# Antibody Fv variants against archaeal large ribosomal subunit protein eL18

Target sequence: MSLKRINRKSNSELVKAITNLKDASRKNEAPLWRSVAVRLEGPSQNWPSVNISKLEYNVDKNSKVVIPGKLLGAGTITKKMTVTAYSFSQSAVEKIEAAGGKCLSYSDFIKSNPKGTNVMVIG

Starting Fv, numbered sequentially along each chain: VH: QVQLVESGGGLIQPGGSLRLSCAASGFDIDDFAMSWVRQAPGKGLEWVSVIQEEGNTNYADSVKGRFTISRDNSKNTLYLQMNSLRAEDTAVYYCARKSSFRPTLSYWGQGTLVTVSS VL: QSALTQPPSASGSPGQSVTISCTGTSSDDDLLDYVSWYQQHPGKAPKLMIYEVSNRRSGVPDRFSGSKSGNTASLTVSGLQAEDEADYYCSSGDKETNTYVFGGGTKLTVL

Predicted starting complex, target first:
Amino acid sequence: MSLKRINRKSNSELVKAITNLKDASRKNEAPLWRSVAVRLEGPSQNWPSVNISKLEYNVDKNSKVVIPGKLLGAGTITKKMTVTAYSFSQSAVEKIEAAGGKCLSYSDFIKSNPKGTNVMVIG
Amino acid sequence: QVQLVESGGGLIQPGGSLRLSCAASGFDIDDFAMSWVRQAPGKGLEWVSVIQEEGNTNYADSVKGRFTISRDNSKNTLYLQMNSLRAEDTAVYYCARKSSFRPTLSYWGQGTLVTVSS
Amino acid sequence: QSALTQPPSASGSPGQSVTISCTGTSSDDDLLDYVSWYQQHPGKAPKLMIYEVSNRRSGVPDRFSGSKSGNTASLTVSGLQAEDEADYYCSSGDKETNTYVFGGGTKLTVL
């Protein structure tokens, strides 16, 4: 069922990302990664587009954030956090890193937090 | 705000040893890959060494076996132990922090001068 | 003997454009995918200007632009100003090893 949905996507990089998230969910017994993958299988117009300002307002410093979509760079951020998303705008990465935080691909985030423990899902 | 401040440079004879320090603020030193980059007087930039987030290290061939990169997370400080120093090691030594997402050196200290003279 | 080759100097008059090249000498086609450009004034630390070929760091004037064609990356400085007189270094990083190679540097003179 979900494999047939992913095969309707024309973007080979998106197909790889979804497949890798589902594999990571099974390998690590971590349902979070499958839930992110399922959201990315939906229409891209339904993906969250989260701005820096939403993170500053809603997320405590030193938090780990999972965005099943895009991080965009509008606003200011002073809190250190680690953020993983499908994609990041250039300004989003710069602002997160200037506050001492990290922007990670899903695969890199999973390497350091394979079960997705103590994360906030935004979006 | 992110800051990097190097110290420990000075004048040393060939064959001597020095340890450089790079005090970090505004971030935790073990959250980012950290590098040393040097610049001989009137010359270009040369990458020297890296310590990655997980602690793995790598070195330029010119310093392998003589230099050791390390860090002390409780002091939030990066180190470069330089042994068996040679005249060609004379340079300004910078510490630099890698971007978490891209292989670029986005923050640099002001550098510390090491002079190796007989 | 860097894997990245830059001309040792470049010059232009105020208001003109200058392009500084950075050519890969290895067979590694990925060498230039992560090219960065650093500006260095005398006595100062290098400053990251451009990353990932063409992305301007926040605060860098839009008269600085980067591009890539084949095995050559380019930094173009348009509308030259006196403060643009500096050394410019291209660099490429290996994202697996976090090791770096720098070009030999280009001294830009504003005439």
């Amino acid at each position: 069922m979900s494999l047939k949905r992913i095969n309707r996507k024309s973007n080979s990089e998106l197909v790889k990302a979804i497949t890798n998230l589902k594999d990571a969910s099974r390998k690590n017994e971590a349902p979070l990664w499958r839930s992110v993958a399922v959201r990315l299988e939906g229409p891209s117009q339904n993906w969250p587009s989260v701005n820096i300002s939403k993170l500053e307002y809603n997320v405590d410093k030193n938090s780990k954030v999972v965005i099943p979509g895009k991080l965009l760079g509008a606003g200011t951020i002073t809190k250190k956090m680690t953020v993983t998303a499908y994609s990041f705008s250039q300004s989003a990465v710069e602002k997160i890193e200037a506050a001492g935080g990290k922007c990670l691909s899903y695969s890199d985030f999973i390497k350091s937090n394979p079960k997705g423990t103590n994360v906030m899902v935004i979006g | 705000q992110v800051q990097l401040v190097e110290s420990g440079g000075g004048l040393i004879q060939p064959g001597g040893s020095l340890r450089l320090s790079c005090a970090a603020s505004g971030f935790d030193i073990d959250d980012f890959a950290m590098s040393w980059v040097r610049q001989a007087p009137g010359k270009g930039l040369e990458w020297v060494s890296v310590i990655q987030e997980e602690g793995n290290t790598n070195y330029a061939d010119s310093v392998k076996g003589r230099f050791t990169i390390s860090r002390d997370n409780s002091k939030n400080t990066l180190y470069l132990q330089m042994n068996s120093l040679r005249a060609e090691d004379t340079a300004v030594y910078y510490c630099a922090r890698k971007s978490s997402f891209r292989p670029t050196l986005s923050y640099w200290g002001q550098g510390t001068l090491v002079t190796v003279s007989s | 003997q860097s894997a990245l080759t830059q001309p040792p100097s470049a010059s232009g008059s105020p208001g003109q454009s200058v392009t500084i090249s950075c050519t890969g000498t290895s067979s590694d086609d990925d060498l230039l995918d992560y090219v960065s450009w650093y500006q260095q004034h005398p006595g100062k630390a290098p400053k990251l200007m451009i990353y990932e070929v063409s992305n301007r760091r926040s605060g860098v004037p839009d008269r600085f632009s980067g591009s890539k064609s084949g095995n050559t990356a380019s930094l173009t400085v348009s509308g030259l100003q006196a403060e643009d007189e500096a050394d410019y270094y291209c660099s490429s990083g290996d994202k697996e090893t976090n090791t770096y190679v720098f070009g030999g540097g280009t001294k830009l003179t504003v005439l």

All structures and outcomes described here are model predictions rather than experimental results.

## Heavy-chain contacts with target Gly100 and Glu97

The first variant carries heavy F27H, at a CDR-H1 phenylalanine that packs against target Gly100. The predicted verdict is strongly destabilizing for binding. No reliable bound structure emerges, suggesting that the exposed backbone at this glycine suits a nonpolar ring better than a polar imidazole.

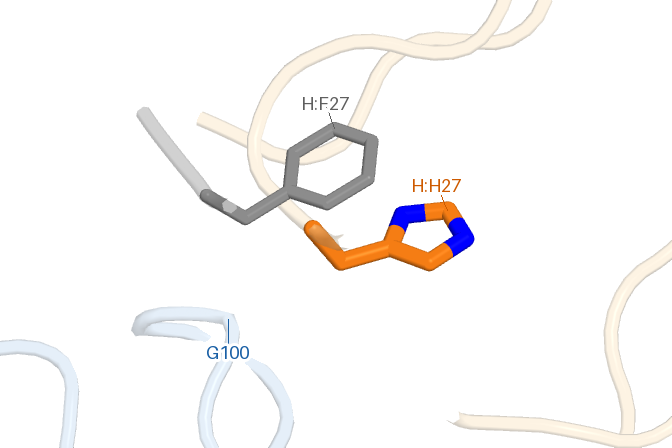
Heavy F27H near target Gly100, with the old side chain gray, the new one orange and target residues blue. Throughout, dashed lines are the polar contacts of just the one model drawn; the text goes by what most predictions agree on, which may be fewer bonds.

Heavy S106N replaces a CDR-H3 serine that only grazes target Glu97. Checked in silico, it looks like an upgrade. Asn106 hydrogen-bonds to the glutamate, probably because its amide reaches farther than the hydroxyl. The mutation joins the parent sequence.

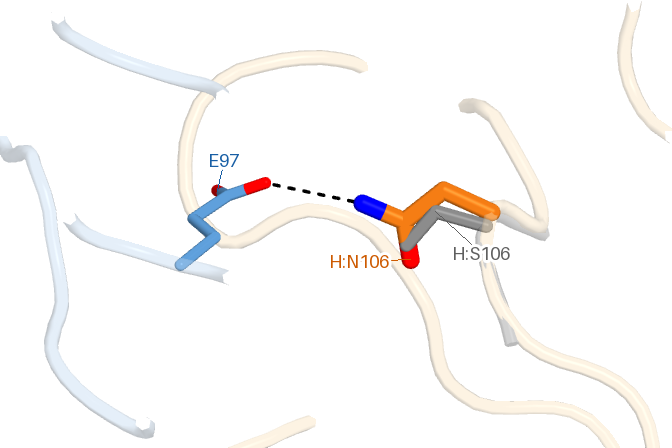
Heavy S106N beside target Glu97.

Heavy S99N makes the same exchange at a serine already hydrogen-bonded to target Glu97. This variant is expected to bind far more weakly than the parent sequence and is dropped. The model cannot place it with confidence; a site that serine already spans may lack room for an amide.

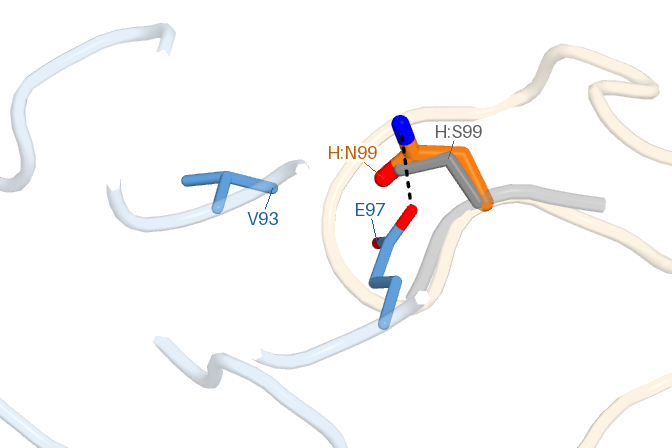
Heavy S99N with target Val93 and Glu97.

## CDR-H3 and the surface around target Val93

Heavy F101H alters a ring that lies against target Phe88, Val93, Cys103 and Leu104, while its backbone hydrogen-bonds to Glu97. With histidine installed, predicted binding is about equivalent, and the parent sequence stands. His101 keeps the target Phe88, Val93 and Glu97 contacts but trades packing on Cys103 and Leu104 for a hydrogen bond to the Cys103 backbone, which plausibly offsets the loss.

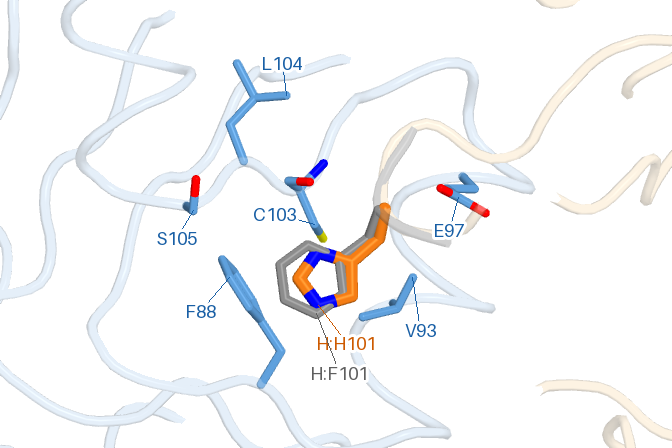
Heavy F101H among target Phe88, Val93, Glu97, Cys103 and Leu104.

The next variant combines heavy R97K, F101W and Y107S. Besides the Phe101 contacts, these affect the hydrogen bond from heavy Arg97 to the target Glu97 backbone and the faint contact of heavy Tyr107 with target Ala98. The set is computed to destabilize binding and is rejected.

Heavy Lys97 forms a salt bridge with target Glu97, and heavy Ser107 makes no lasting contact. Heavy Trp101 extends its packing to target Ser87 and Ser105, and its backbone bond moves from Glu97 to Cys103. Elsewhere, heavy Phe32 shifts from target Gly100 to Glu97, and light Ser58 gains a hydrogen bond to target Glu94 as light Tyr51 loses one. This rearrangement may outweigh the added packing, but no single mutation can be blamed.

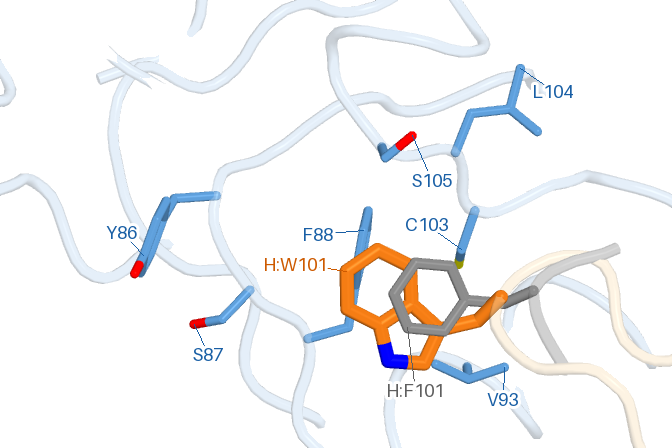
Heavy F101W with target residues including Ser87, Phe88, Val93, Cys103 and Leu104.

Heavy R102Y replaces an arginine resting on target Val93. In silico it looks like a major upgrade, and it enters the parent sequence. Tyr102 packs on the same valine, so the contacts alone do not explain the gain. A broad, uncharged ring may cover this nonpolar residue at a lower desolvation cost.

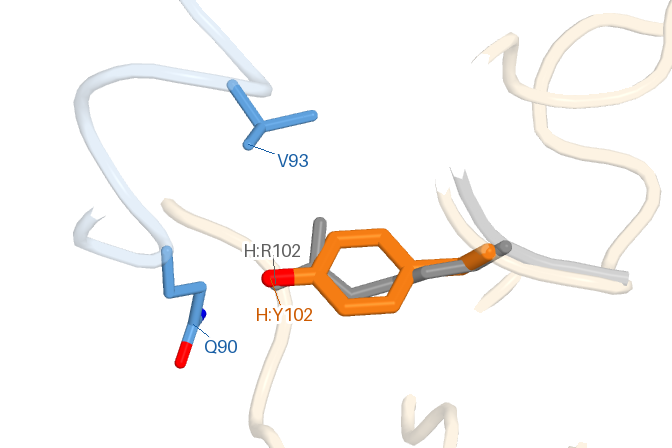
Heavy R102Y with target Gln90 and Val93.

Heavy S100R changes a serine that hydrogen-bonds to target Glu97 through both backbone and side chain, bonds to the Cys103 backbone and packs on Lys102. The variant is predicted to bind much more weakly than the parent sequence and is discarded. No dependable complex is obtained. Arginine is probably too bulky here, and it brings positive charge near the target lysine.

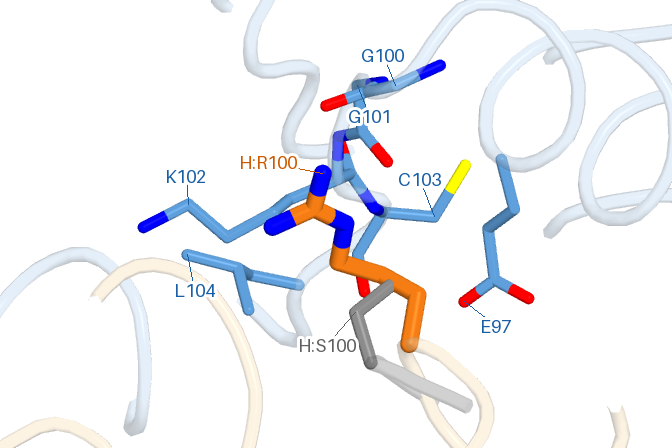
Heavy S100R, overlaid on the parent pose, among target Glu97, Gly100, Lys102 and Cys103.

Heavy D28R, Y102H and Y107N together alter, respectively, a salt bridge to target Lys80, the packing on Val93 and the marginal contact with Ala98. With these installed, the modelled binder is far inferior, and none is kept. Heavy Arg28 puts like charge beside target Lys80, heavy His102 scarcely reaches target Val93, and heavy Asn107 has no persistent partner. Repulsion and lost packing are both plausible causes.

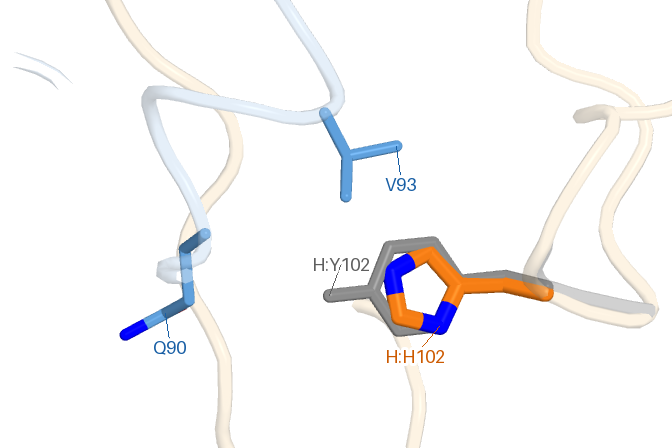
Heavy Y102H with target Gln90 and Val93.

## Both chains along the target helix

Light R57F replaces a CDR-L2 arginine that brushes target Gln90 and Glu94. The prediction is destabilizing for binding, so arginine stays. Phe57 does pack on the glutamate, but a nonpolar ring is probably a poorer neighbor for a carboxylate than even a loosely held positive charge.

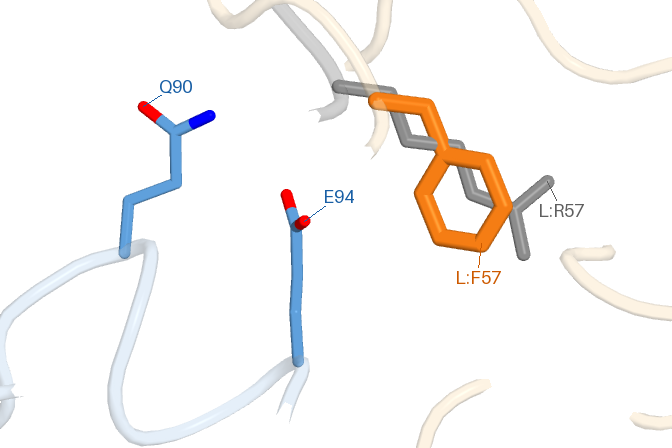
Light R57F with target Gln90 and Glu94.

Heavy Y107L changes only the tyrosine that skims target Ala98. Checked computationally, it looks like a wash and is not adopted. Leu107 makes no stable contact. Heavy Phe32 also loses its packing on target Gly100, heavy Phe101 its backbone bond to target Glu97, and light Tyr51 a hydrogen bond to target Gln90. The contacts do not explain why these losses are tolerated.

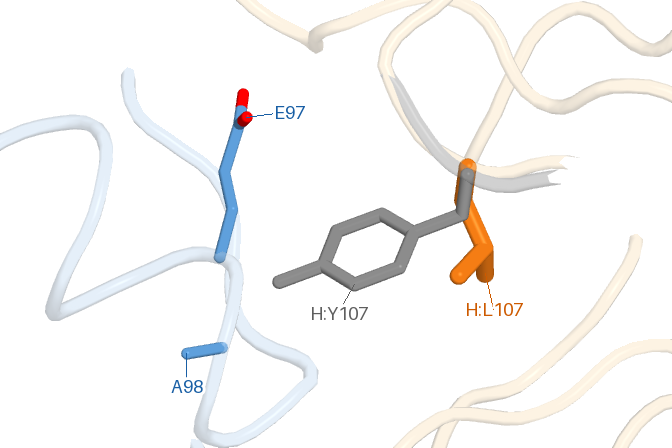
Heavy Y107L near target Glu97 and Ala98.

Heavy F32L, heavy S99T and light N55A come together. In the parent sequence, these positions respectively pack on target Gly100 and Lys102, hydrogen-bond to Glu97, and pack on Gln90. The variant is expected to show far weaker binding and is set aside. It yields no trustworthy pose. Reduced packing or crowding by the threonine methyl could be responsible, but the effects cannot be separated.

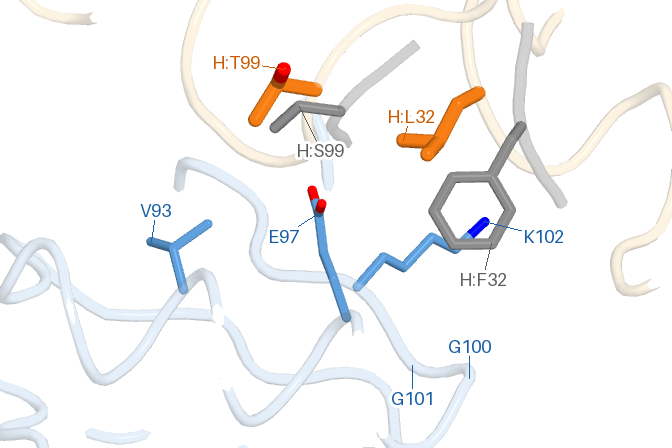
Heavy F32L and S99T with target Val93, Glu97, Gly100 and Lys102.

Another variant combines heavy P103N, light D29P and light N55H. Of the original residues, only light Asn55 consistently touches the target, at Gln90. With all three installed, the binder is predicted to be superior, and it becomes the parent sequence. Light His55 still packs on target Gln90, and the other two positions remain without steady contacts. Better ring packing or altered loop conformations might contribute, though the contacts single out no cause.

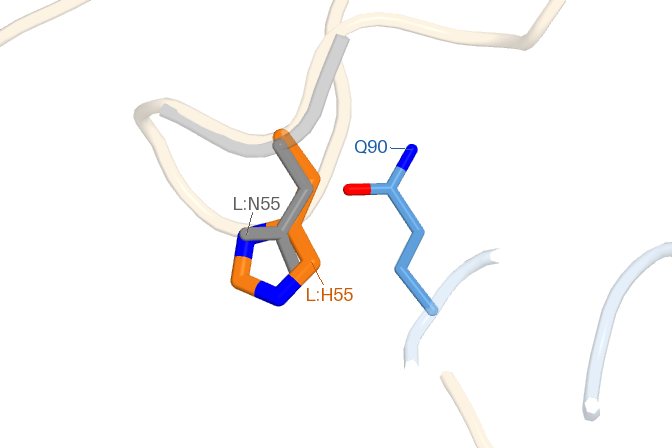
Light N55H beside target Gln90.

## The CDR-H3 tip and the light-chain framework

Heavy S100G and F101W are combined with light Y51K. They affect the serine bonded to target Glu97 and Cys103, the ring on the Phe88 and Val93 patch, and a framework tyrosine that hydrogen-bonds to Gln90 and Glu94. The computed verdict is severely destabilizing for binding, leaving the parent sequence unchanged.

Heavy Gly100 retains only its backbone bond to target Glu97, while heavy Trp101 reproduces the phenylalanine's contacts. Light Lys51 still packs on target Gln90 but swaps the hydrogen bonds for a salt bridge to Glu94. Heavy Asp31 loses its salt bridge to target Lys102, and light His55 leaves target Gln90. The new ion pair apparently cannot replace the lost polar network.

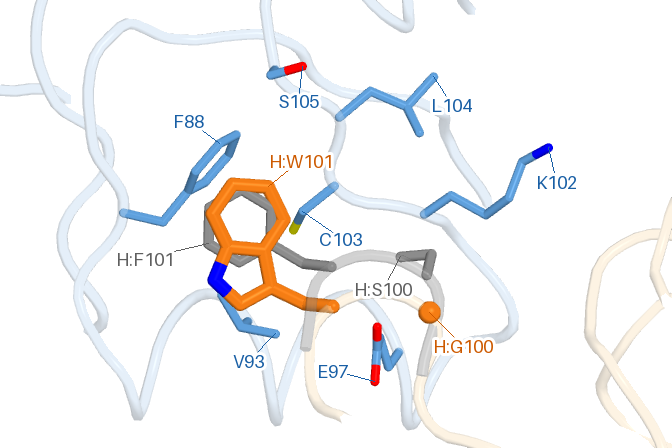
Heavy F101W and S100G with target Phe88, Val93, Glu97, Lys102 and Cys103.

Heavy D31F, heavy F101E and light Y51W change the aspartate paired with target Lys80 and Lys102, the ring on the nonpolar patch, and the tyrosine bonded to Gln90 and Glu94. In silico this looks like a steep downgrade, and it is not retained.

Heavy Phe31 packs on target Lys80, Gly101 and Lys102 and forms a backbone hydrogen bond to Lys102, whose salt bridge passes to heavy Glu53. Heavy Glu101 keeps only the target Val93 packing and the backbone bond to Glu97. Light Trp51 packs on target Gln90 without hydrogen bonding, and light His55 loses that contact. Placing charge on a nonpolar surface and removing polar bonds probably both hurt.

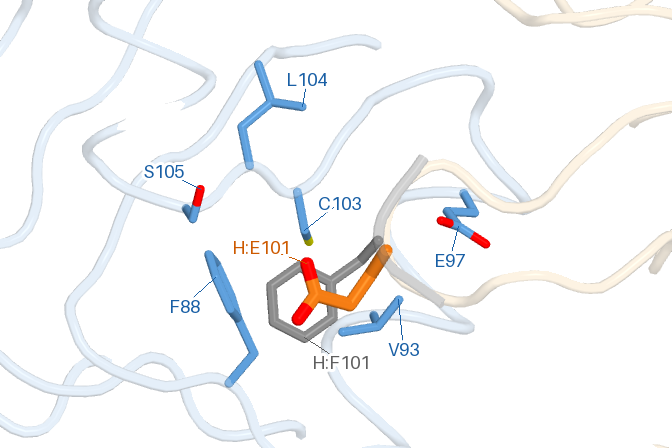
Heavy F101E among target Phe88, Val93, Glu97, Cys103 and Leu104.

## The complete interface

The best design carries heavy R102Y, P103N and S106N with light D29P and N55H. It is predicted to bind far better than the starting Fv, through a confidently modelled interface.

Final sequence: VH: QVQLVESGGGLIQPGGSLRLSCAASGFDIDDFAMSWVRQAPGKGLEWVSVIQEEGNTNYADSVKGRFTISRDNSKNTLYLQMNSLRAEDTAVYYCARKSSFYNTLNYWGQGTLVTVSS VL: QSALTQPPSASGSPGQSVTISCTGTSSDPDLLDYVSWYQQHPGKAPKLMIYEVSHRRSGVPDRFSGSKSGNTASLTVSGLQAEDEADYYCSSGDKETNTYVFGGGTKLTVL

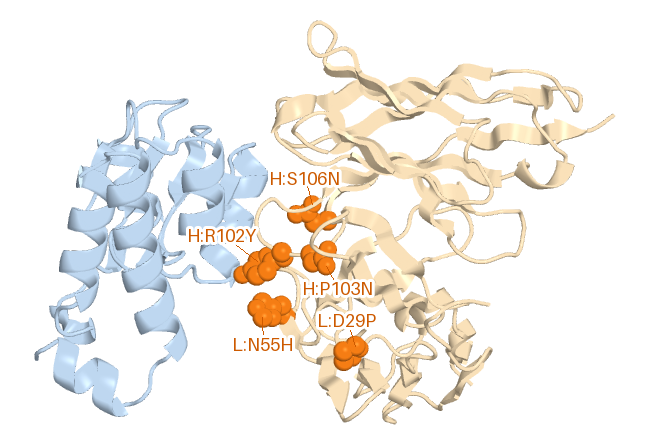
The final complex, with the target pale blue, the binder pale orange and mutated side chains as orange spheres.

The predictions favor hydrogen-bond donors around target Glu97: small serines at heavy 99 and 100, asparagine at heavy 106, and heavy Arg97 toward its backbone. The nonpolar patch at target Phe88 and Val93 favors rings, with phenylalanine or histidine at heavy 101 and tyrosine at heavy 102. Target Gly100 is best served by heavy Phe27.

On evidence from combined mutations only, the predictions also favor keeping heavy Phe32, heavy Asp28 and Asp31 opposite target Lys80 and Lys102, and light Tyr51 at target Gln90 and Glu94. They disfavor larger side chains at heavy 99 and 100 and phenylalanine in place of light Arg57, and probably also positive charge beside the target lysines or a carboxylate on the nonpolar patch.